# Designing a Minibinder for Peptide Deformylase

The target is a bacterial peptide deformylase.

Target sequence: MSILPILKWPDPRLQQVCAPVAEITPQIETLAADMLETMYAAPGRGLAGPQVGELLRMFVMDVGWKEGRPDPLVCINPMLQEIGEDRADTEEGCLSIPGVTATVNRPTQVQMVWTGLNGGRFVQSFDGFAAVCVQHELDHLDGVVTFDHLDPDARAALMAEYAAA

Starting minibinder, the first template: QESLEELERKYDELTAELQRLAREFVEFFRRYNRERLFFPGSPNHPEFQREFAEFMKFYRPRQRVRREINRLLGGDDDDPDDYLI

Folding the sequences together gives this model.
């Protein structure tokens, strides 16, 4: 088990569409554990495979641990099954874009389906900041970062802030 | 009256302890999952809660030190870690 290097934007691997995990091997189990260790140590609430150079459709998440409510998830081949109608703006920071936050408009409720490390199928609804985290991590699997949600003027301004940091 | 250098040193020491504890915490979680004891709801296991509580004893002081460093460097009261995903 190890702390993995977290790739920083504009690393081109953060812009790649990731491949499905074909099989849950011991290597996938080790990667999931390493990603969790990396996430907690950073400290983050989520971490997607491409952020650690693994172009696989998997991410780890623990939305409430900073508030003392740990509930680690390992999400393999995740996808949204339902998306709610209500939307809101939320501030989002990203471990791959340190030092800045973006205001991103997203649905406030989503239902995600995924495969767990035990090979079982899971379905869960997420709301509030948990819904934000799910969608943020899913974006990474499609090569999308928070900059990509901004209009051109806001994106340029935030990229300049990031470069100056 | 701590200097920036002293605070950065404290931050590094707390970070090293957190990395060690994160490894132990996740290793417990990994073993638990491998033995088919990991399911939604596993975090209520008493040993998991004890390991997490130990981790949090170092996390909370590290975040306080980080906020003080940010304050000395002219940062505002908002902690960007609150929004960090």

Nothing here was measured in a laboratory: the structures are computed, and each effect was called from a structure prediction model's own confidence in the interface.

## A22H, F52N and I85N

In the template, A22 (helix 1) made only slight contact with the target's E37 and Y40. F52 (helix 2) lay against W65, G68 and P70. I85, in the C-terminal loop, reached the target's E92, F129, C133 and H136, and its backbone hydrogen-bonded to that of G93. The triple mutant was predicted to impair binding severely, so the template stayed. The model could no longer place the binder reliably, leaving no contacts to compare. Two of the replacements put polar amides where greasy side chains had been, a likely but unseparated cause.

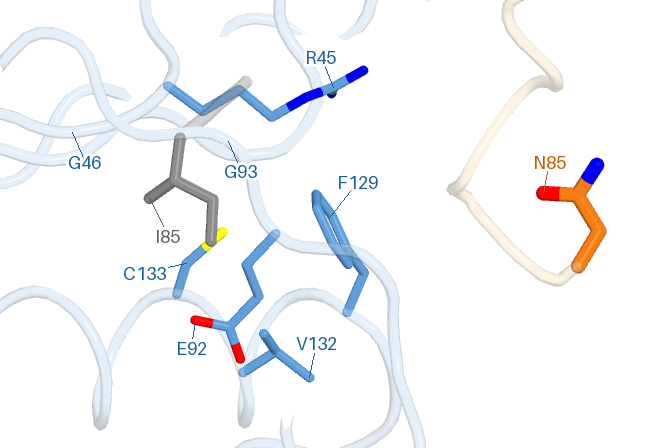
Close-up of I85N laid onto the earlier design's pose, with the old side chain gray, the new one orange and target residues R45, G46, E92, G93, F129, V132 and C133 blue. In every panel, a dashed line is a polar contact in that particular model; the discussion ignores those that don't recur across predictions.

## F55L and M56K

Both residues sit on helix 2. F55 touched the target's Y40 and W65, and M56 covered W65 and K66. This mutant was predicted to impair binding, though less drastically, and the template was kept. L55 held both of its neighbors, while K56 lost W65 and K66 and only grazed G68. A plausible reason is that a lysine is poorly suited to a spot beside the target's own K66, since like charges repel.

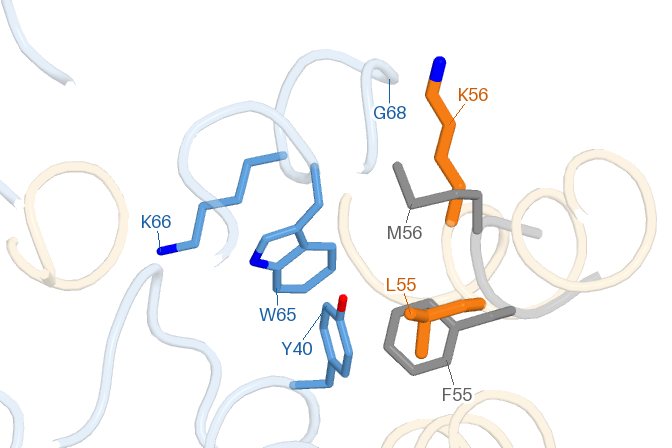
Close-up of F55L and M56K with target residues Y40, W65, K66 and G68.

## R23M and R60W

On helix 1, R23 formed a salt bridge with the target's E37. On helix 2, R60 merely brushed G68. The double mutant was predicted to leave binding about unchanged, and the template stayed. M23 still touched E37 but, being uncharged, gave up the salt bridge. W60 settled against G68, and its side chain hydrogen-bonded to the backbone of K66. Perhaps the gain offset the loss; the pair cannot tell us.

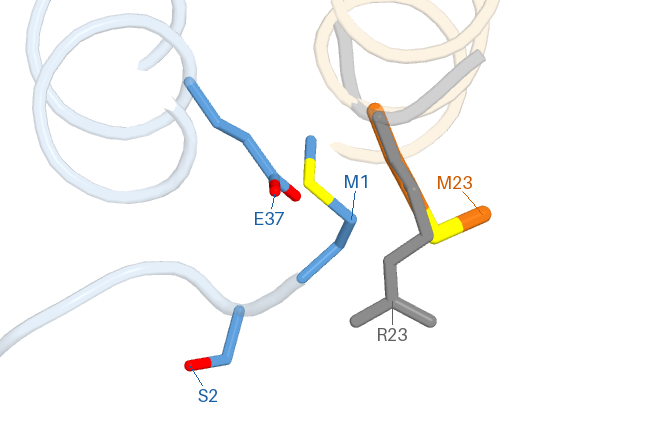
Close-up of R23M with target residues M1, S2 and E37.

## E27Q and L84K

E27 (helix 1) rested on the target's M1, and L84 (C-terminal loop) on G93, C94 and L95. Together these replacements were predicted to make no real difference, so the template was retained. Q27 kept its contact with M1. K84 had only weak contacts, including some with R45 and K66. The loss of a greasy contact at 84 was apparently affordable, perhaps because neighboring loop residues still held on.

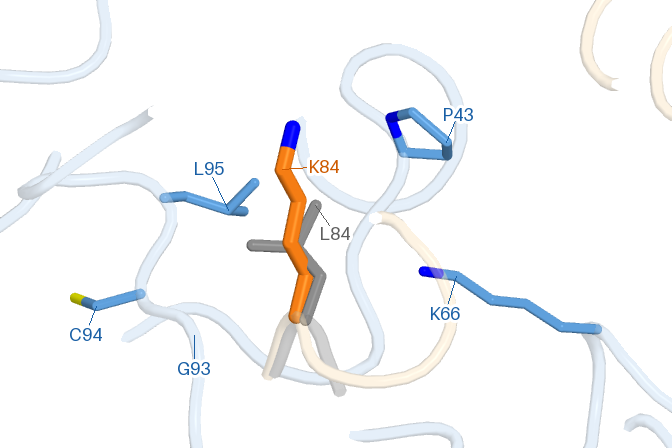
Close-up of L84K with target residues P43, K66, G93, C94 and L95.

## A22I and Y83F

A22 still made its slight contact with E37 and Y40. Y83, in the C-terminal loop, touched the target's E91 and T101 and shared a backbone hydrogen bond with G93. This mutant was predicted to improve binding, and both replacements passed into the template. I22 now lay firmly against E37, Y40 and A41, while F83 kept every contact of the tyrosine. The larger greasy side chain at 22 probably helped, although the pair was never split.

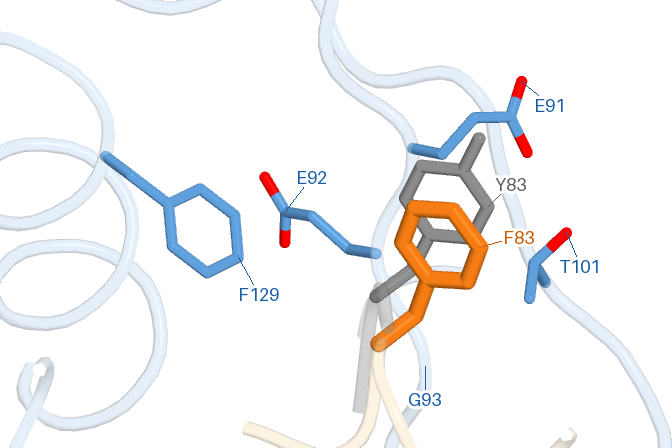
Close-up of Y83F with target residues E91, E92, G93, T101 and F129.

## F39V, F52M and I85V

F39, in the loop between the helices, touched the target's F122. F52 and I85 held the contacts described earlier. The triple mutant was predicted to impair binding severely, and the template was unchanged. Again the model found no dependable placement. All three replacements remained hydrophobic but were smaller or lacked an aromatic ring, so lost bulk may matter; which position was responsible is unknown.

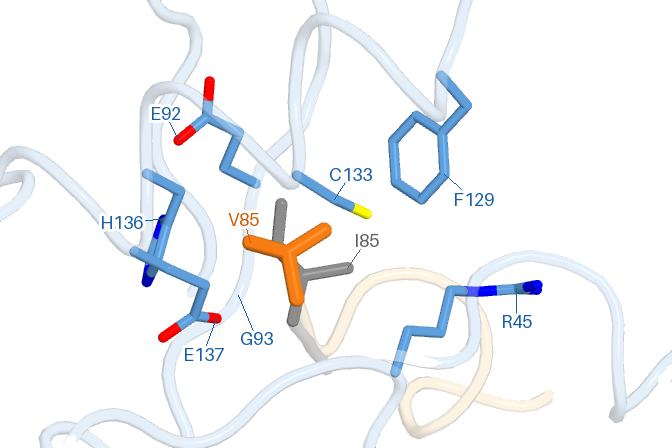
Close-up of I85V with target residues R45, E92, G93, F129, C133, H136 and E137.

## V26A, R30K and R62E

V26 (helix 1) nestled among the target's M1, A33, L36, E37 and Y40. R30, one turn along, hydrogen-bonded to T30 and touched A33. R62 (helix 2) lay loosely near A41 and P43. Binding was predicted to be severely impaired, and the template stayed. A26 kept only E37, K30 shifted to M1, and E62 made no lasting contact. Alanine is probably too small to fill the space valine occupied, though three changes came at once.

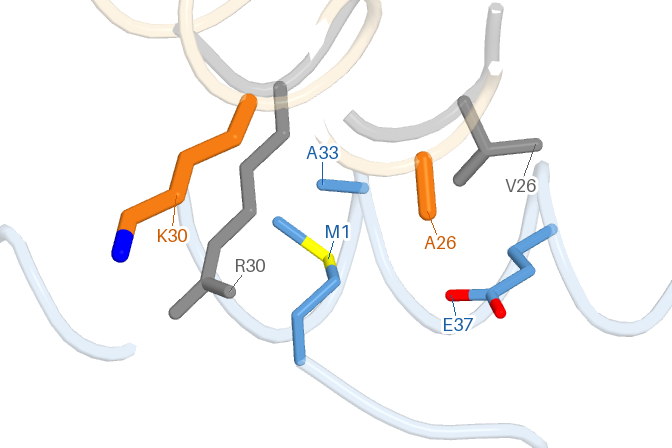
Close-up of V26A and R30K, with the old binder laid onto the new pose, and target residues M1, A33 and E37.

## Q19N and M56H

Q19 (helix 1) touched the target's I3, and M56 covered W65. This mutant was predicted to improve binding, and both replacements joined the template. N19 kept I3. H56 stayed against W65, and its side chain added hydrogen bonds to the backbone of W65 and K66. Histidine offers both an aromatic ring and polar nitrogens, which may explain the gain.

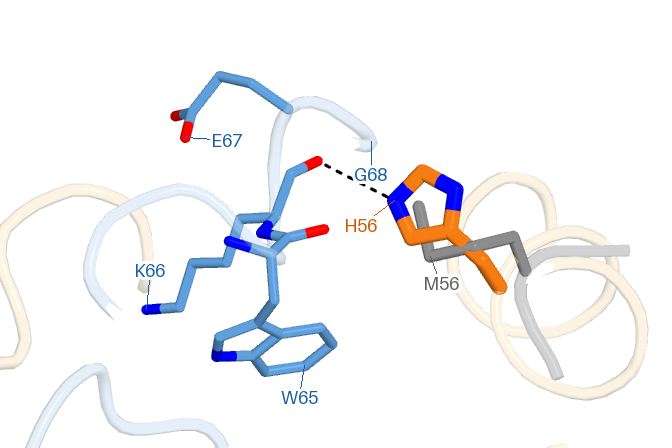
Close-up of M56H with target residues W65, K66, E67 and G68.

## R34Q and L84F

R34 (helix 1) had a salt bridge with the target's E29. L84 touched G93 and L95, while its backbone hydrogen-bonded to R45 and K66. The double mutant was predicted to bind about as well as the template, which was kept. Uncharged Q34 made only faint contact with E29. F84 reached C94, L95 and P98 but lost the backbone bonds. New greasy contacts may have balanced those losses.

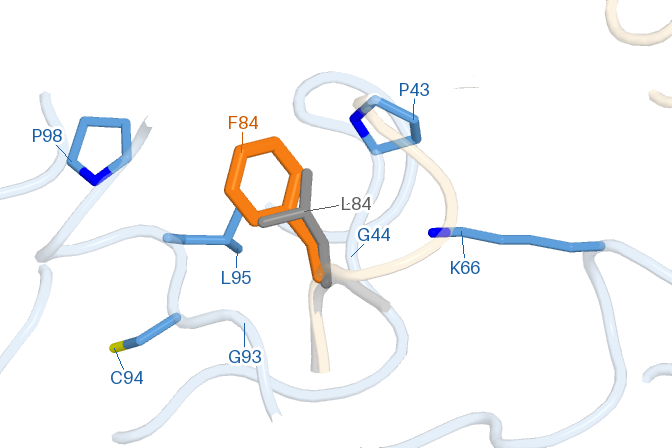
Close-up of L84F with target residues P43, G44, K66, G93, C94, L95 and P98.

## R62L and D81Y

R62 remained loosely placed near A41 and P43. D81, in the C-terminal loop, touched P43, and its backbone hydrogen-bonded to K66. This mutant was predicted to impair binding severely, so the template stayed. No reliable placement emerged. The modest contacts of these residues do not explain so large an effect.

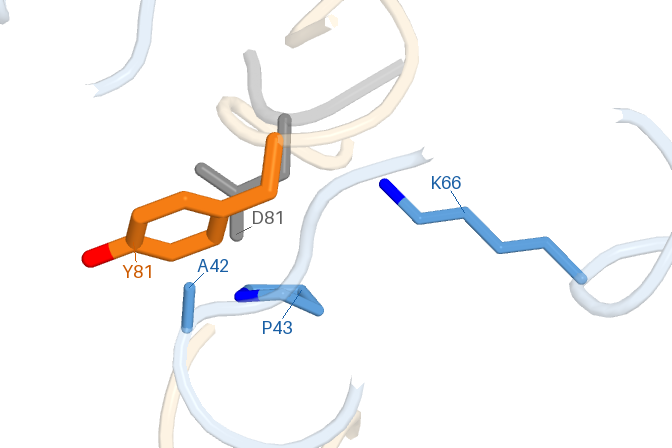
Close-up of D81Y with target residues A42, P43 and K66.

## F55L and I85L

F55 touched Y40 and W65, and I85 still filled its site beside E92, F129, C133 and H136. The double mutant was predicted to leave binding essentially unchanged, and the template was retained. L55 kept W65 but not Y40. L85 kept all of isoleucine's contacts and added R45. Leucine has the same size and greasiness as isoleucine, a likely reason it was tolerated.

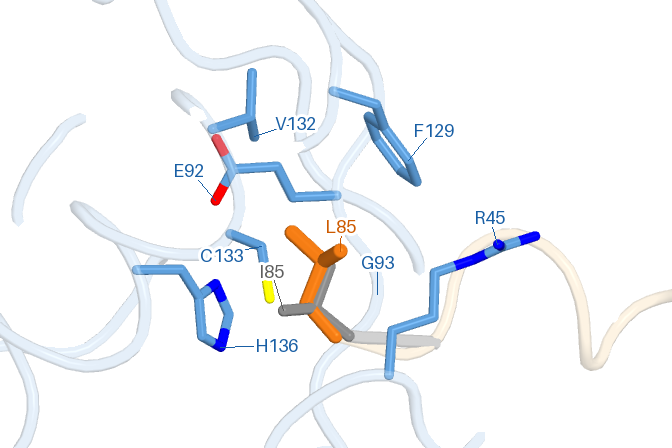
Close-up of I85L with target residues R45, E92, G93, F129, V132, C133 and H136.

## F83Y and I85R

F83 touched E91 and T101 and shared a backbone bond with G93; I85 was as before. This mutant was predicted to impair binding, and the template stayed. Y83 moved to G93 and L95, R85 made no lasting contact, and several backbone bonds in the loop disappeared. A long, charged side chain probably suits this largely greasy site poorly.

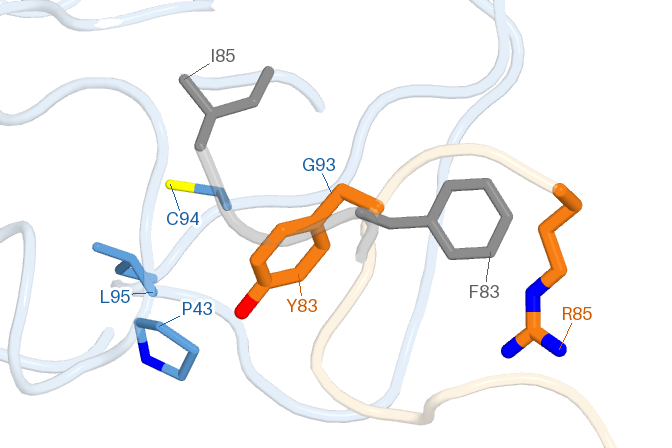
Close-up of I85R and F83Y, with the old binder laid onto the new pose, and target residues P43, G93, C94 and L95.

## R36M and F55K

R36, in the loop after helix 1, had no lasting contact with the target, whereas F55 touched Y40 and W65. Binding was predicted to be severely impaired, and the template was kept. M36 was as detached as R36, and K55 lost both aromatic partners. The likelier culprit is therefore F55K, which swapped an aromatic ring for a charged chain.

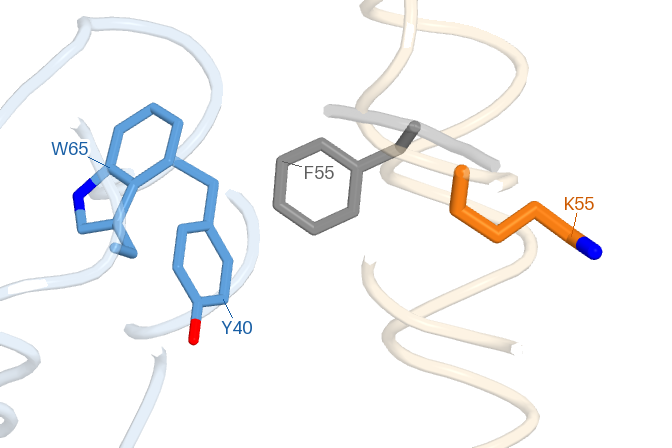
Close-up of F55K with target residues Y40 and W65.

## R62I and I85D

R62 was still only loosely placed, and I85 still occupied its greasy site. This mutant was predicted to impair binding severely, leaving the template as it was. The model could not settle on a placement. An acid at 85, close to the target's E92, would be expected to fit badly, but R62I may have contributed.

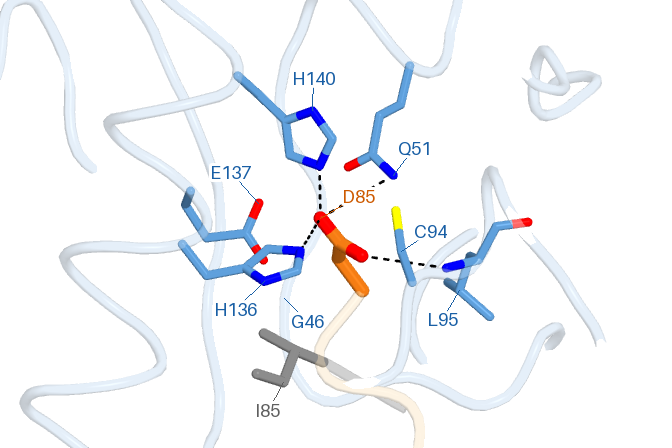
Close-up of I85D with target residues G46, Q51, C94, L95, H136, E137 and H140.

## F29Y, R30I and R36G

On helix 1, F29 touched the target's L36 and P72, and R30 hydrogen-bonded to T30. R36 remained without lasting contact. The triple mutant was predicted to improve binding, and all three replacements entered the template. Y29 kept its partners and added V74; I30 lay against E29 and A33; G36 touched nothing. Greasy contact at 30 may have outweighed the lost hydrogen bond, but the individual contributions are unknown.

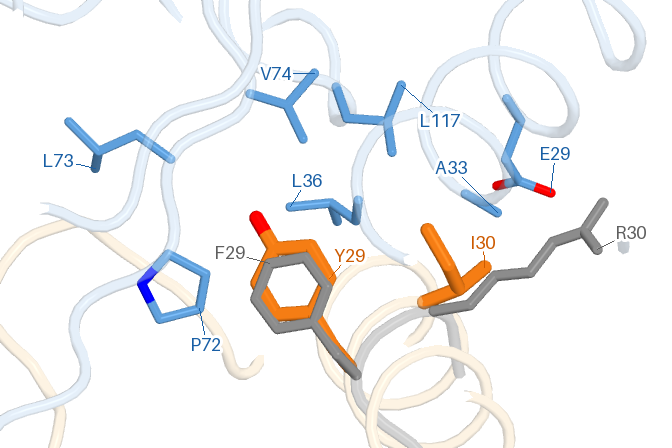
Close-up of F29Y and R30I with target residues E29, A33, L36, P72, L73, V74 and L117.

## The resulting design

The last template was the best design overall, predicted to bind far better than the starting one. It carries Q19N, A22I, F29Y, R30I, R36G, M56H and Y83F.

Final sequence: QESLEELERKYDELTAELNRLIREFVEFYIRYNREGLFFPGSPNHPEFQREFAEFHKFYRPRQRVRREINRLLGGDDDDPDDFLI

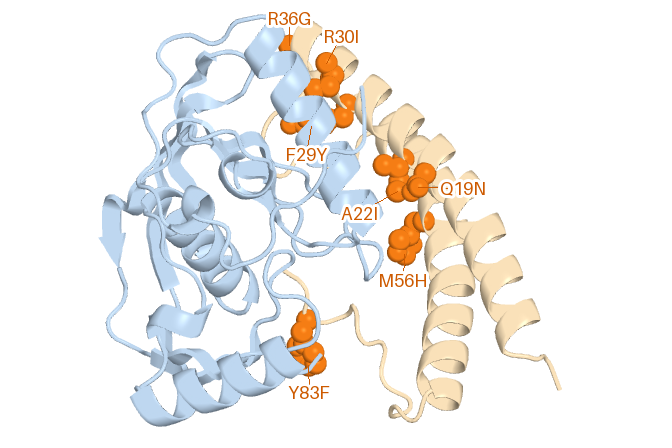
The whole final complex, with the target pale blue, the binder pale orange and the side chains that differ from the start shown as orange spheres.

## What this target wants from a binder

The predictions favor a greasy face on helix 1: isoleucine at 22 and 30, valine at 26 and tyrosine at 29, set against the target's A33, L36, Y40 and P72. V26A was among the changes in a severely impaired mutant, so shrinking that side chain looks risky.

On helix 2, the target's W65 favors aromatic partners. Position 55 accepted leucine in one pair but probably not lysine. At 56, histidine appeared in an improved mutant and lysine in an impaired one. Keeping F52 is prudent, though its replacements were never tested alone.

In the C-terminal loop, position 85 favors isoleucine or leucine. Polar, charged or smaller replacements all appeared in impaired mutants, always in company. Position 84 is more forgiving, and phenylalanine is the favored choice at 83.

Finally, R62 deserves caution: every mutant that replaced it was severely impaired, yet its contacts do not show why.